The target is a cyclase from a Chloroflexota bacterium, possibly a single domain of it.

Target sequence: MVKVIVQHRVIDYDRWLPVFTDHESVRRRHGAIGHSISREIADRNSVVIVNEFATVDGARAFSQDPSLPAAMAAGGVDGVPHVWIADDAETRTY

Starting nanobody, numbered sequentially along the chain: QVQLVESGGGLVQPGRSLRLSCAASGYPIDHIIMAWYRQAPGKQRELVASIFNGTDPEYADSVKGRFTISRDNGKNTVYLQMNSLKPEDTAVYYCNVMWGPYWGQGTQVTVSS

Co-folded model of the target and the binder:
């Protein structure tokens, strides 16, 4: 499994979330199978998204999808998106 | 805040080369996807090339084999080497932090006899 991890700030989380949700069809088209959203404790408008992809090629294609700039603008992304693409090494639940 | 400044545009004859530069300031570009777009008169802005650190660049079909995107993280700069220029490459070229709202002001490339 491949993760696309994104950190960016947003002007307003409640404005951003519906836009992120509505963009799901694009993520699924590239092979996304799930996600999690975390909000930074110290800055509630700093958002960390972990997307799960079946393949690295799907993750790369998603990261370069031409619909992303418009979706980010509509969602009020306010800052520089930082991106990591990584293979799963270990997952454990305690 | 990221600021982006494009340079290197100009008027050239078909078959010639140009190298565009995009200097970024205010933020390191290491974990940022950088892109070049172009907009010809009367057309929508189109993606030309994108680059992410540690991955293969992506190119529009119309420029594959002729254009090369590269980055120098030490200079916080992205480049577009444009070889074998054609009149249809005439456009304003913009540098962009992909996924973000940060665009440069653009640099004009004109390919004409």

All structures and binding outcomes here are computer predictions, not measurements.

## Round 1

Swap in I32Y and N53V, and the binder is predicted to end up weaker. In the parent, I32 of CDR1 rests on target V80, while N53 of CDR2 has no stable partner. The variant cannot be placed reliably on the target, so we have no new contacts to explain the loss. The starting design remains the parent.

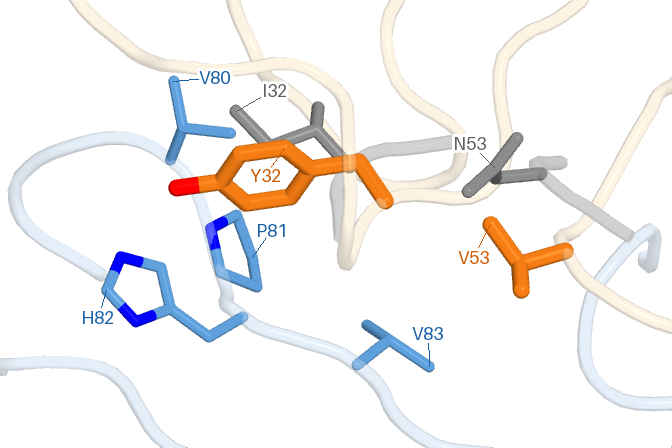
I32Y and N53V near target V80, P81, H82 and V83, with old side chains gray, new ones orange and target residues blue. Throughout, dashed lines are the polar contacts of just the one model drawn; some don't hold up in repeat predictions, and the text doesn't count them.

## Round 2

Given Y27F, P101N and Y102D, the binder is expected to bind much as before. In CDR1, position 27 goes from packing on target V80 and H82 to grazing V80. In CDR3, D102 gives up the tyrosine's contacts with target G79 and V80, while N101 picks up target A73. The losses and the gain may offset each other, and the parent stays.

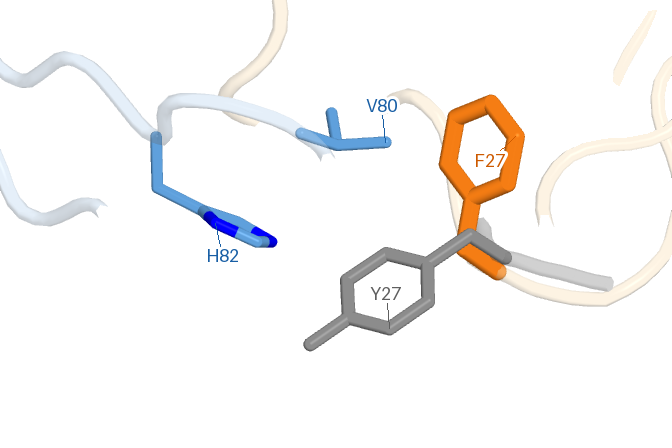
Y27F beside target V80 and H82.

## Round 3

With F52L and P101Q, predicted binding is far tighter. Leucine covers the same hydrophobic strand residues as phenylalanine, target V83 and I85, and Q101 only brushes target P69 and A73. Nearby, binder D56 gains a salt bridge to target R60. The smaller residue at 52 may let CDR2 settle better, though we cannot separate the two substitutions. Both carry forward.

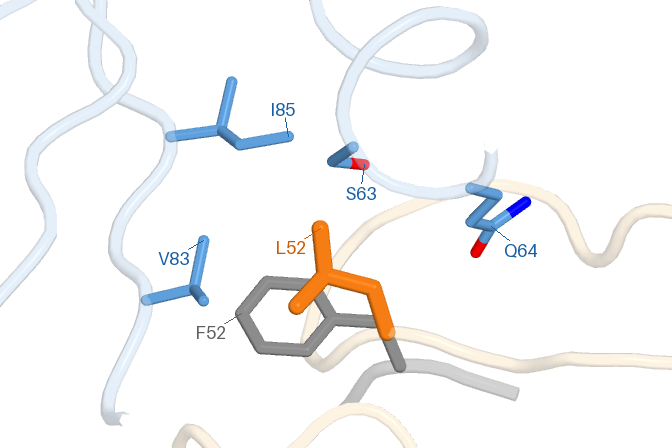
F52L among target S63, Q64, V83 and I85.

## Round 4

The L52F, T55D variant's predicted engagement with the target fades sharply. The restored phenylalanine still meets target V83 and I85, but D55 loses the threonine's packing on target R60. A negative charge near that arginine evidently does not guarantee a salt bridge. Either substitution could be responsible, and neither is kept.

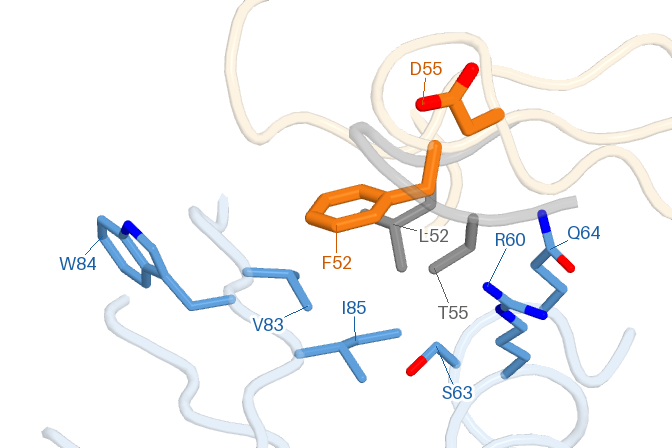
L52F and T55D with target R60, S63, Q64, V83, W84 and I85.

## Round 5

After S50E, D56Y and W99S, the model shows a large loss in predicted affinity. Binder W99 fills a hydrophobic pocket made of target V6, L68, M72, P81 and V83, and hydrogen-bonds to the target's S63 backbone. Serine reaches only P81 and the G79 backbone, although binder M98 shifts to cover part of the pocket.

E50 packs against target Q64, and Y56 keeps contact with target R60 but cannot form the salt bridge. Losing the buried indole is probably a major cost. The parent stands.

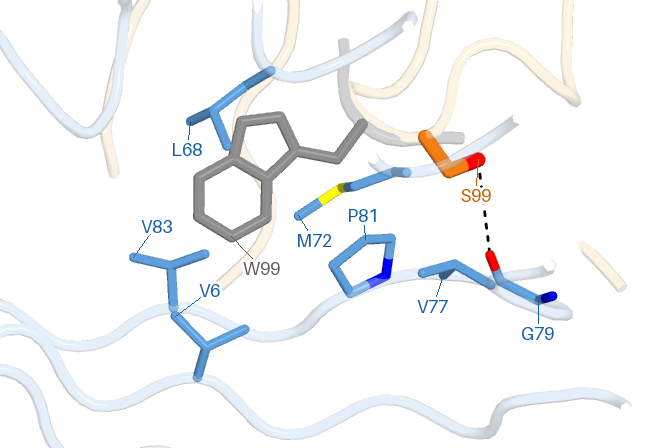
W99S amid target V6, L68, M72, V77, G79, P81 and V83.

## Round 6

Swap in Y27F, I51F and L52F, and we get a much weaker binder in the model. F27 lacks the hydroxyl for the parent's hydrogen bond to target H82, and F51 makes no lasting contact. F52 moves off target V83 toward the helix bearing R60, S63 and Q64, while the R60 salt bridge passes from binder D56 to E58. This suggests that the added bulk reseats CDR2. Nothing carries forward.

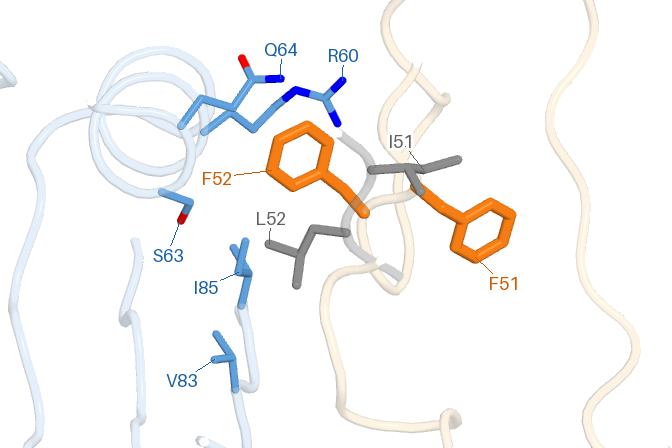
L52F and I51F near target R60, S63, Q64, V83 and I85.

## Round 7

If the binder is given T55D and W99Y, it is predicted to bind worse. Tyrosine keeps the hydrogen bond to the target's S63 backbone and most of the pocket contacts, but falls short of target V6. D55 again loses target R60. A smaller aromatic seems to fill the pocket only partly, though the aspartate may share the cost. The parent is unchanged.

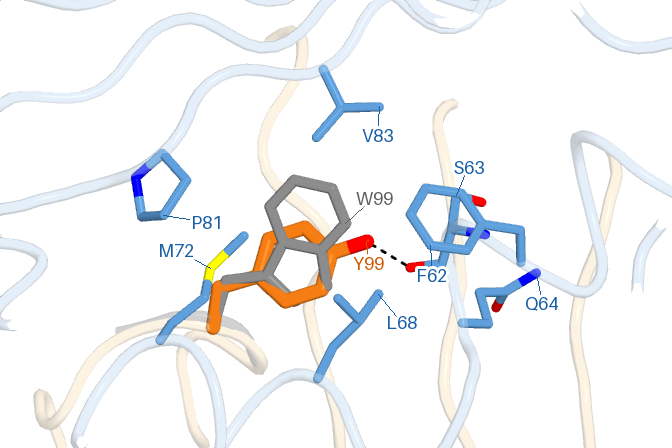
W99Y with target F62, S63, Q64, L68, M72, P81 and V83.

## Round 8

With H31Y and L52V, predicted binding is far looser. In CDR1, tyrosine preserves the packing on target H82 and W84 and the main-chain hydrogen bond to V83, but loses the histidine's hydrogen bond to W84. The shorter V52 reaches target I85 but not V83, and binder E58 again takes the salt bridge from D56. Both substitutions loosen the hold on the target strand, a plausible cause, and both are dropped.

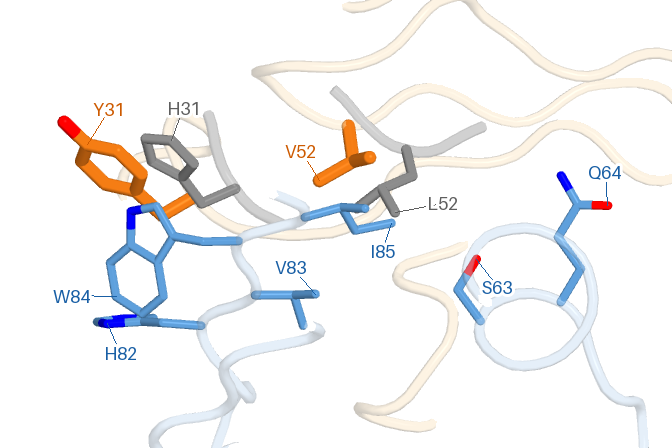
H31Y and L52V with target S63, Q64 and the strand from H82 to I85.

## Round 9

The H31L, I51N, M98S variant's computed engagement falls steeply. Leucine also packs on target H82 and W84 without hydrogen-bonding to W84, hinting that histidine's polar ring matters. N51 loses a marginal contact with target Q64, and S98 trades methionine's packing on target Q64 and P69 for a faint touch on S63. The individual costs are unresolved, and the parent stays.

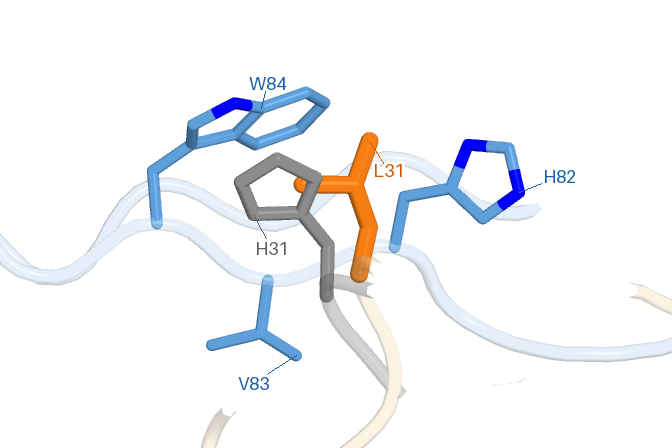
H31L against target H82, V83 and W84.

## Round 10

After N53V, G54D and D56S, the binder shows a predicted gain in affinity. Positions 53 and 54 had no stable contacts. Now V53 lies on target V83 and I85, a good hydrophobic match, and D54 takes over the salt bridge to target R60. S56 hydrogen-bonds to R60 and makes a backbone hydrogen bond with target Q64, while binder L52 shifts from V83 toward R60.

CDR2 now engages both helix and strand more fully, which probably explains the gain. All three substitutions enter the parent.

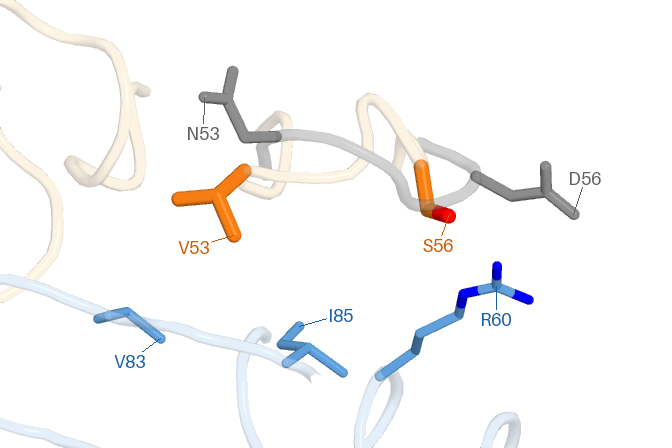
D56S and N53V with target R60, V83 and I85.

## Round 11

Swap in I51Q, L52E and V53L, and the binder is expected to end up much weaker. No trustworthy binding geometry emerges, so any explanation is tentative. The parent's L52 sits between the target helix and I85, where a carboxylate could be costly to bury, and L53 may fit V83 and I85 less neatly than valine. We keep the parent.

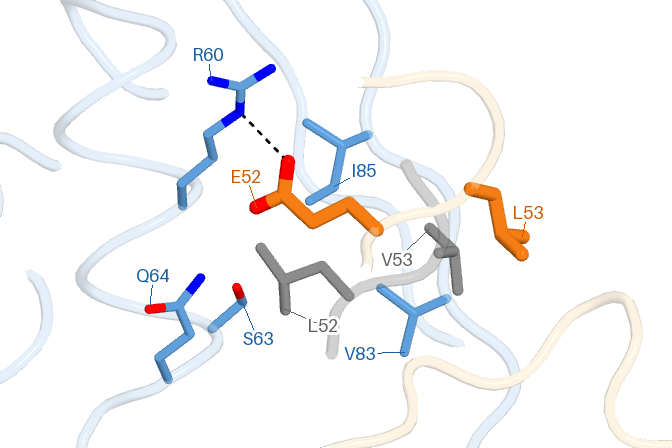
L52E and V53L near target R60, S63, Q64, V83 and I85.

## Round 12

Given I51M, S56M and Y102F, the binder is predicted to bind far worse. M51 and F102 reproduce the old contacts. M56 stays on target R60, now with a backbone hydrogen bond, but lets go of Q64. Binder L52 also loses target S63 and Q64, and binder V53 loses target V83, so the longer side chains may be displacing CDR2. None is retained.

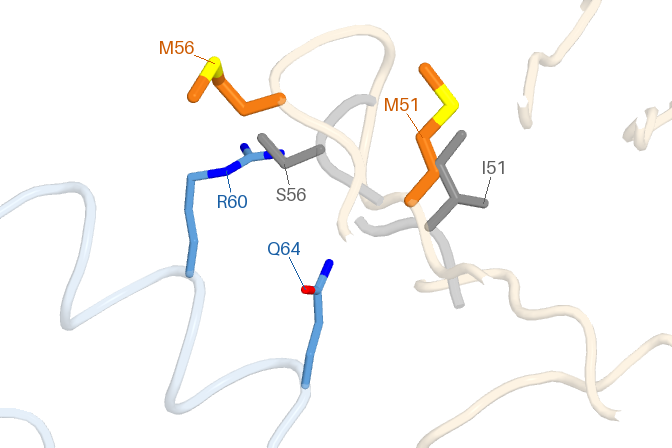
S56M and I51M beside target R60 and Q64.

## Round 13

With S50E, P57N and Y102D, the modelled complex is much looser. E50 packs on target Q64 without the serine's hydrogen bonds, and binder S56 loses its own bond to Q64. N57, like the proline, only skims that residue. D102 again abandons target G79 and V80, but round 2 tolerated this, so I suspect the disturbance around Q64. The parent holds.

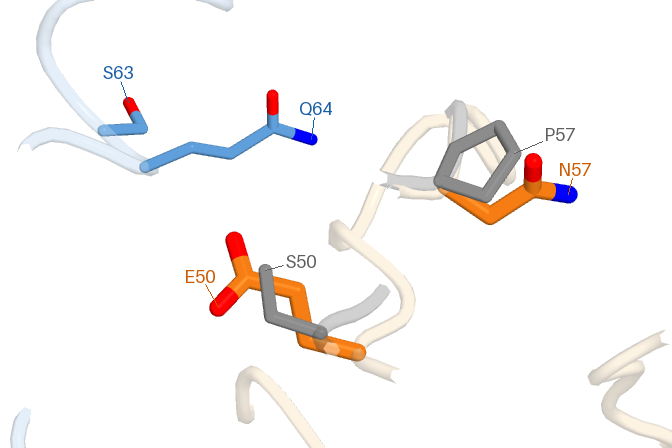
S50E and P57N near target S63 and Q64.

## Round 14

The P28S, I32Y variant's predicted engagement drops sharply. Position 28 has no steady contact either way. Y32 extends beyond target V80 to P81 and H82, hydrogen-bonding to the latter, but binder Y27 loses H82 and binder V2 loses V80. The two tyrosines may compete for space, and removing the proline could also relax CDR1. Neither substitution is kept.

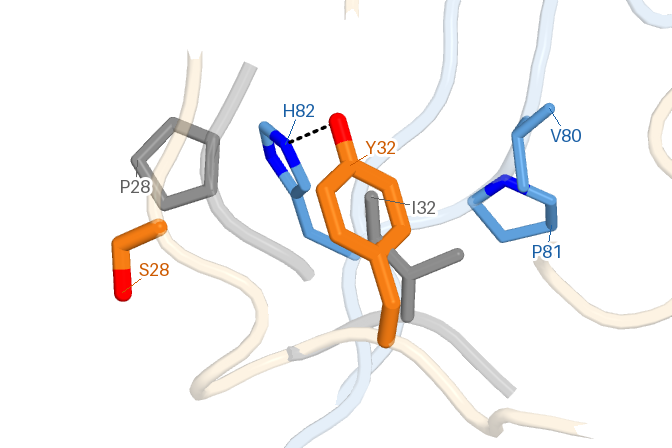
I32Y and P28S with target V80, P81 and H82.

## Round 15

After I32Y and E58N, we see a large predicted loss in affinity. Y32 adds target H82 to its contact with V80, and binder V2 again loses V80. N58 barely reaches target Q64, where the glutamate packed, and binder S56 loses its hydrogen bonds to target R60 and Q64. Either loop could account for the result. The parent remains.

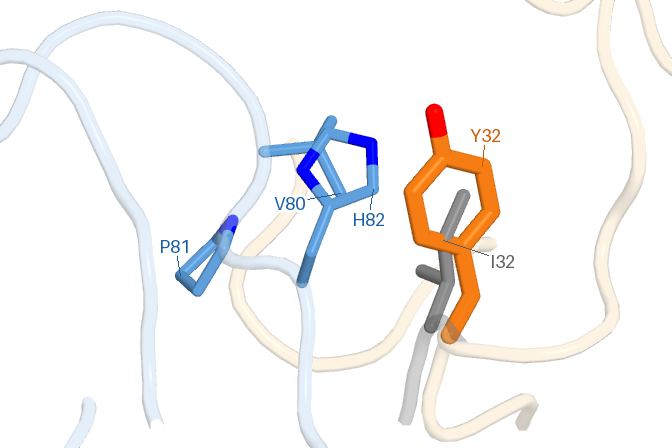
I32Y against target V80, P81 and H82.

## Round 16

Swap in H31V, V53E and V97M, and the prediction is a far weaker binder, with no dependable placement on the target. Judging only from the parent, valine cannot replace H31's side-chain hydrogen bonding, and E53 would put a charge against hydrophobic target V83 and I85. V97 only grazed target V80 and P81, so the methionine's role is unclear. All three are discarded.

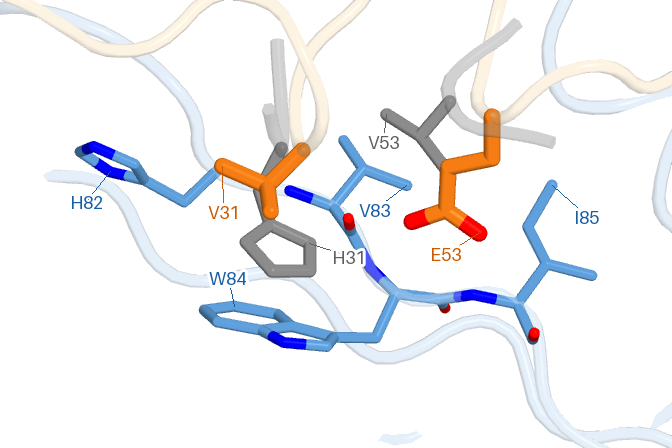
H31V and V53E, laid onto the parent's pose, with target H82, V83, W84 and I85.

## Round 17

If the binder is given Y27G, I32Y and M98G, it is predicted to bind better. G27 gives up target H82, and Y32 packs on both H82 and V80, this time with binder V2 still in place. G98 leaves target Q64, while binder V97 gains V80, W99 gains P69, and Q101 hydrogen-bonds to the target's V77 backbone. Binder S56 loses its hydrogen bond to target R60.

Y32 accompanied a loss whenever Y27 and M98 were present, so the glycines may make room for it, although no variant isolates their effects. All three carry forward.

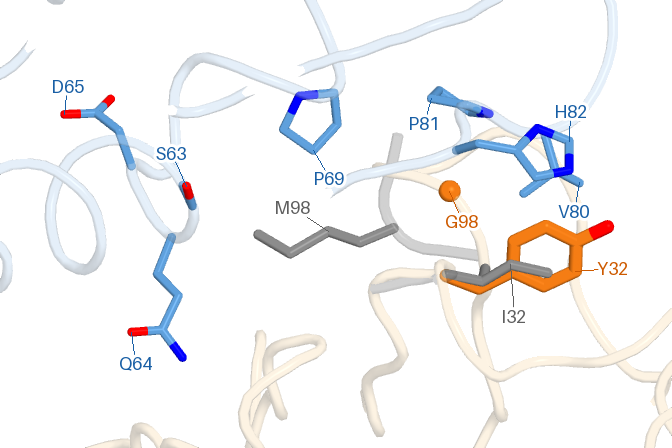
I32Y and M98G with target S63, Q64, D65, P69, V80, P81 and H82.

## What the predictions favor

The round 17 design is the best overall, with a confidently modelled interface and far stronger predicted binding than the start. It carries Y27G, I32Y, F52L, N53V, G54D, D56S, M98G and P101Q.

Final sequence: QVQLVESGGGLVQPGRSLRLSCAASGGPIDHYIMAWYRQAPGKQRELVASILVDTSPEYADSVKGRFTISRDNGKNTVYLQMNSLKPEDTAVYYCNVGWGQYWGQGTQVTVSS

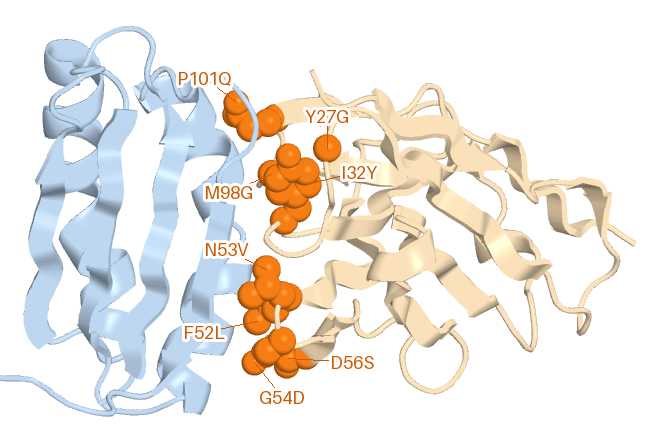
The final complex, with the target pale blue, the binder pale orange and side chains that differ from the start as orange spheres.

Since substitutions always came in groups, these preferences are inferences. The predictions favor tryptophan at binder position 99, filling the pocket around target V6, L68, M72, P81 and V83. Along the target's H82 to I85 strand, they favor histidine at binder 31 for packing and hydrogen bonding, and moderately sized aliphatic residues in CDR2, namely L52 and V53.

On the target helix, R60 suits an aspartate at binder 54, or earlier 56, while Q64 suits small polar residues at binder 50 and 56, with E58 alongside. The target's V77 to P81 loop is met by binder Q101, Y102 and Y32, the last favored only together with glycines at 27 and 98.

The predictions argue against shrinking W99, replacing H31, returning phenylalanine to 52, lengthening the serines at 50 and 56, and placing acidic residues at 50, 52, 53 or 55.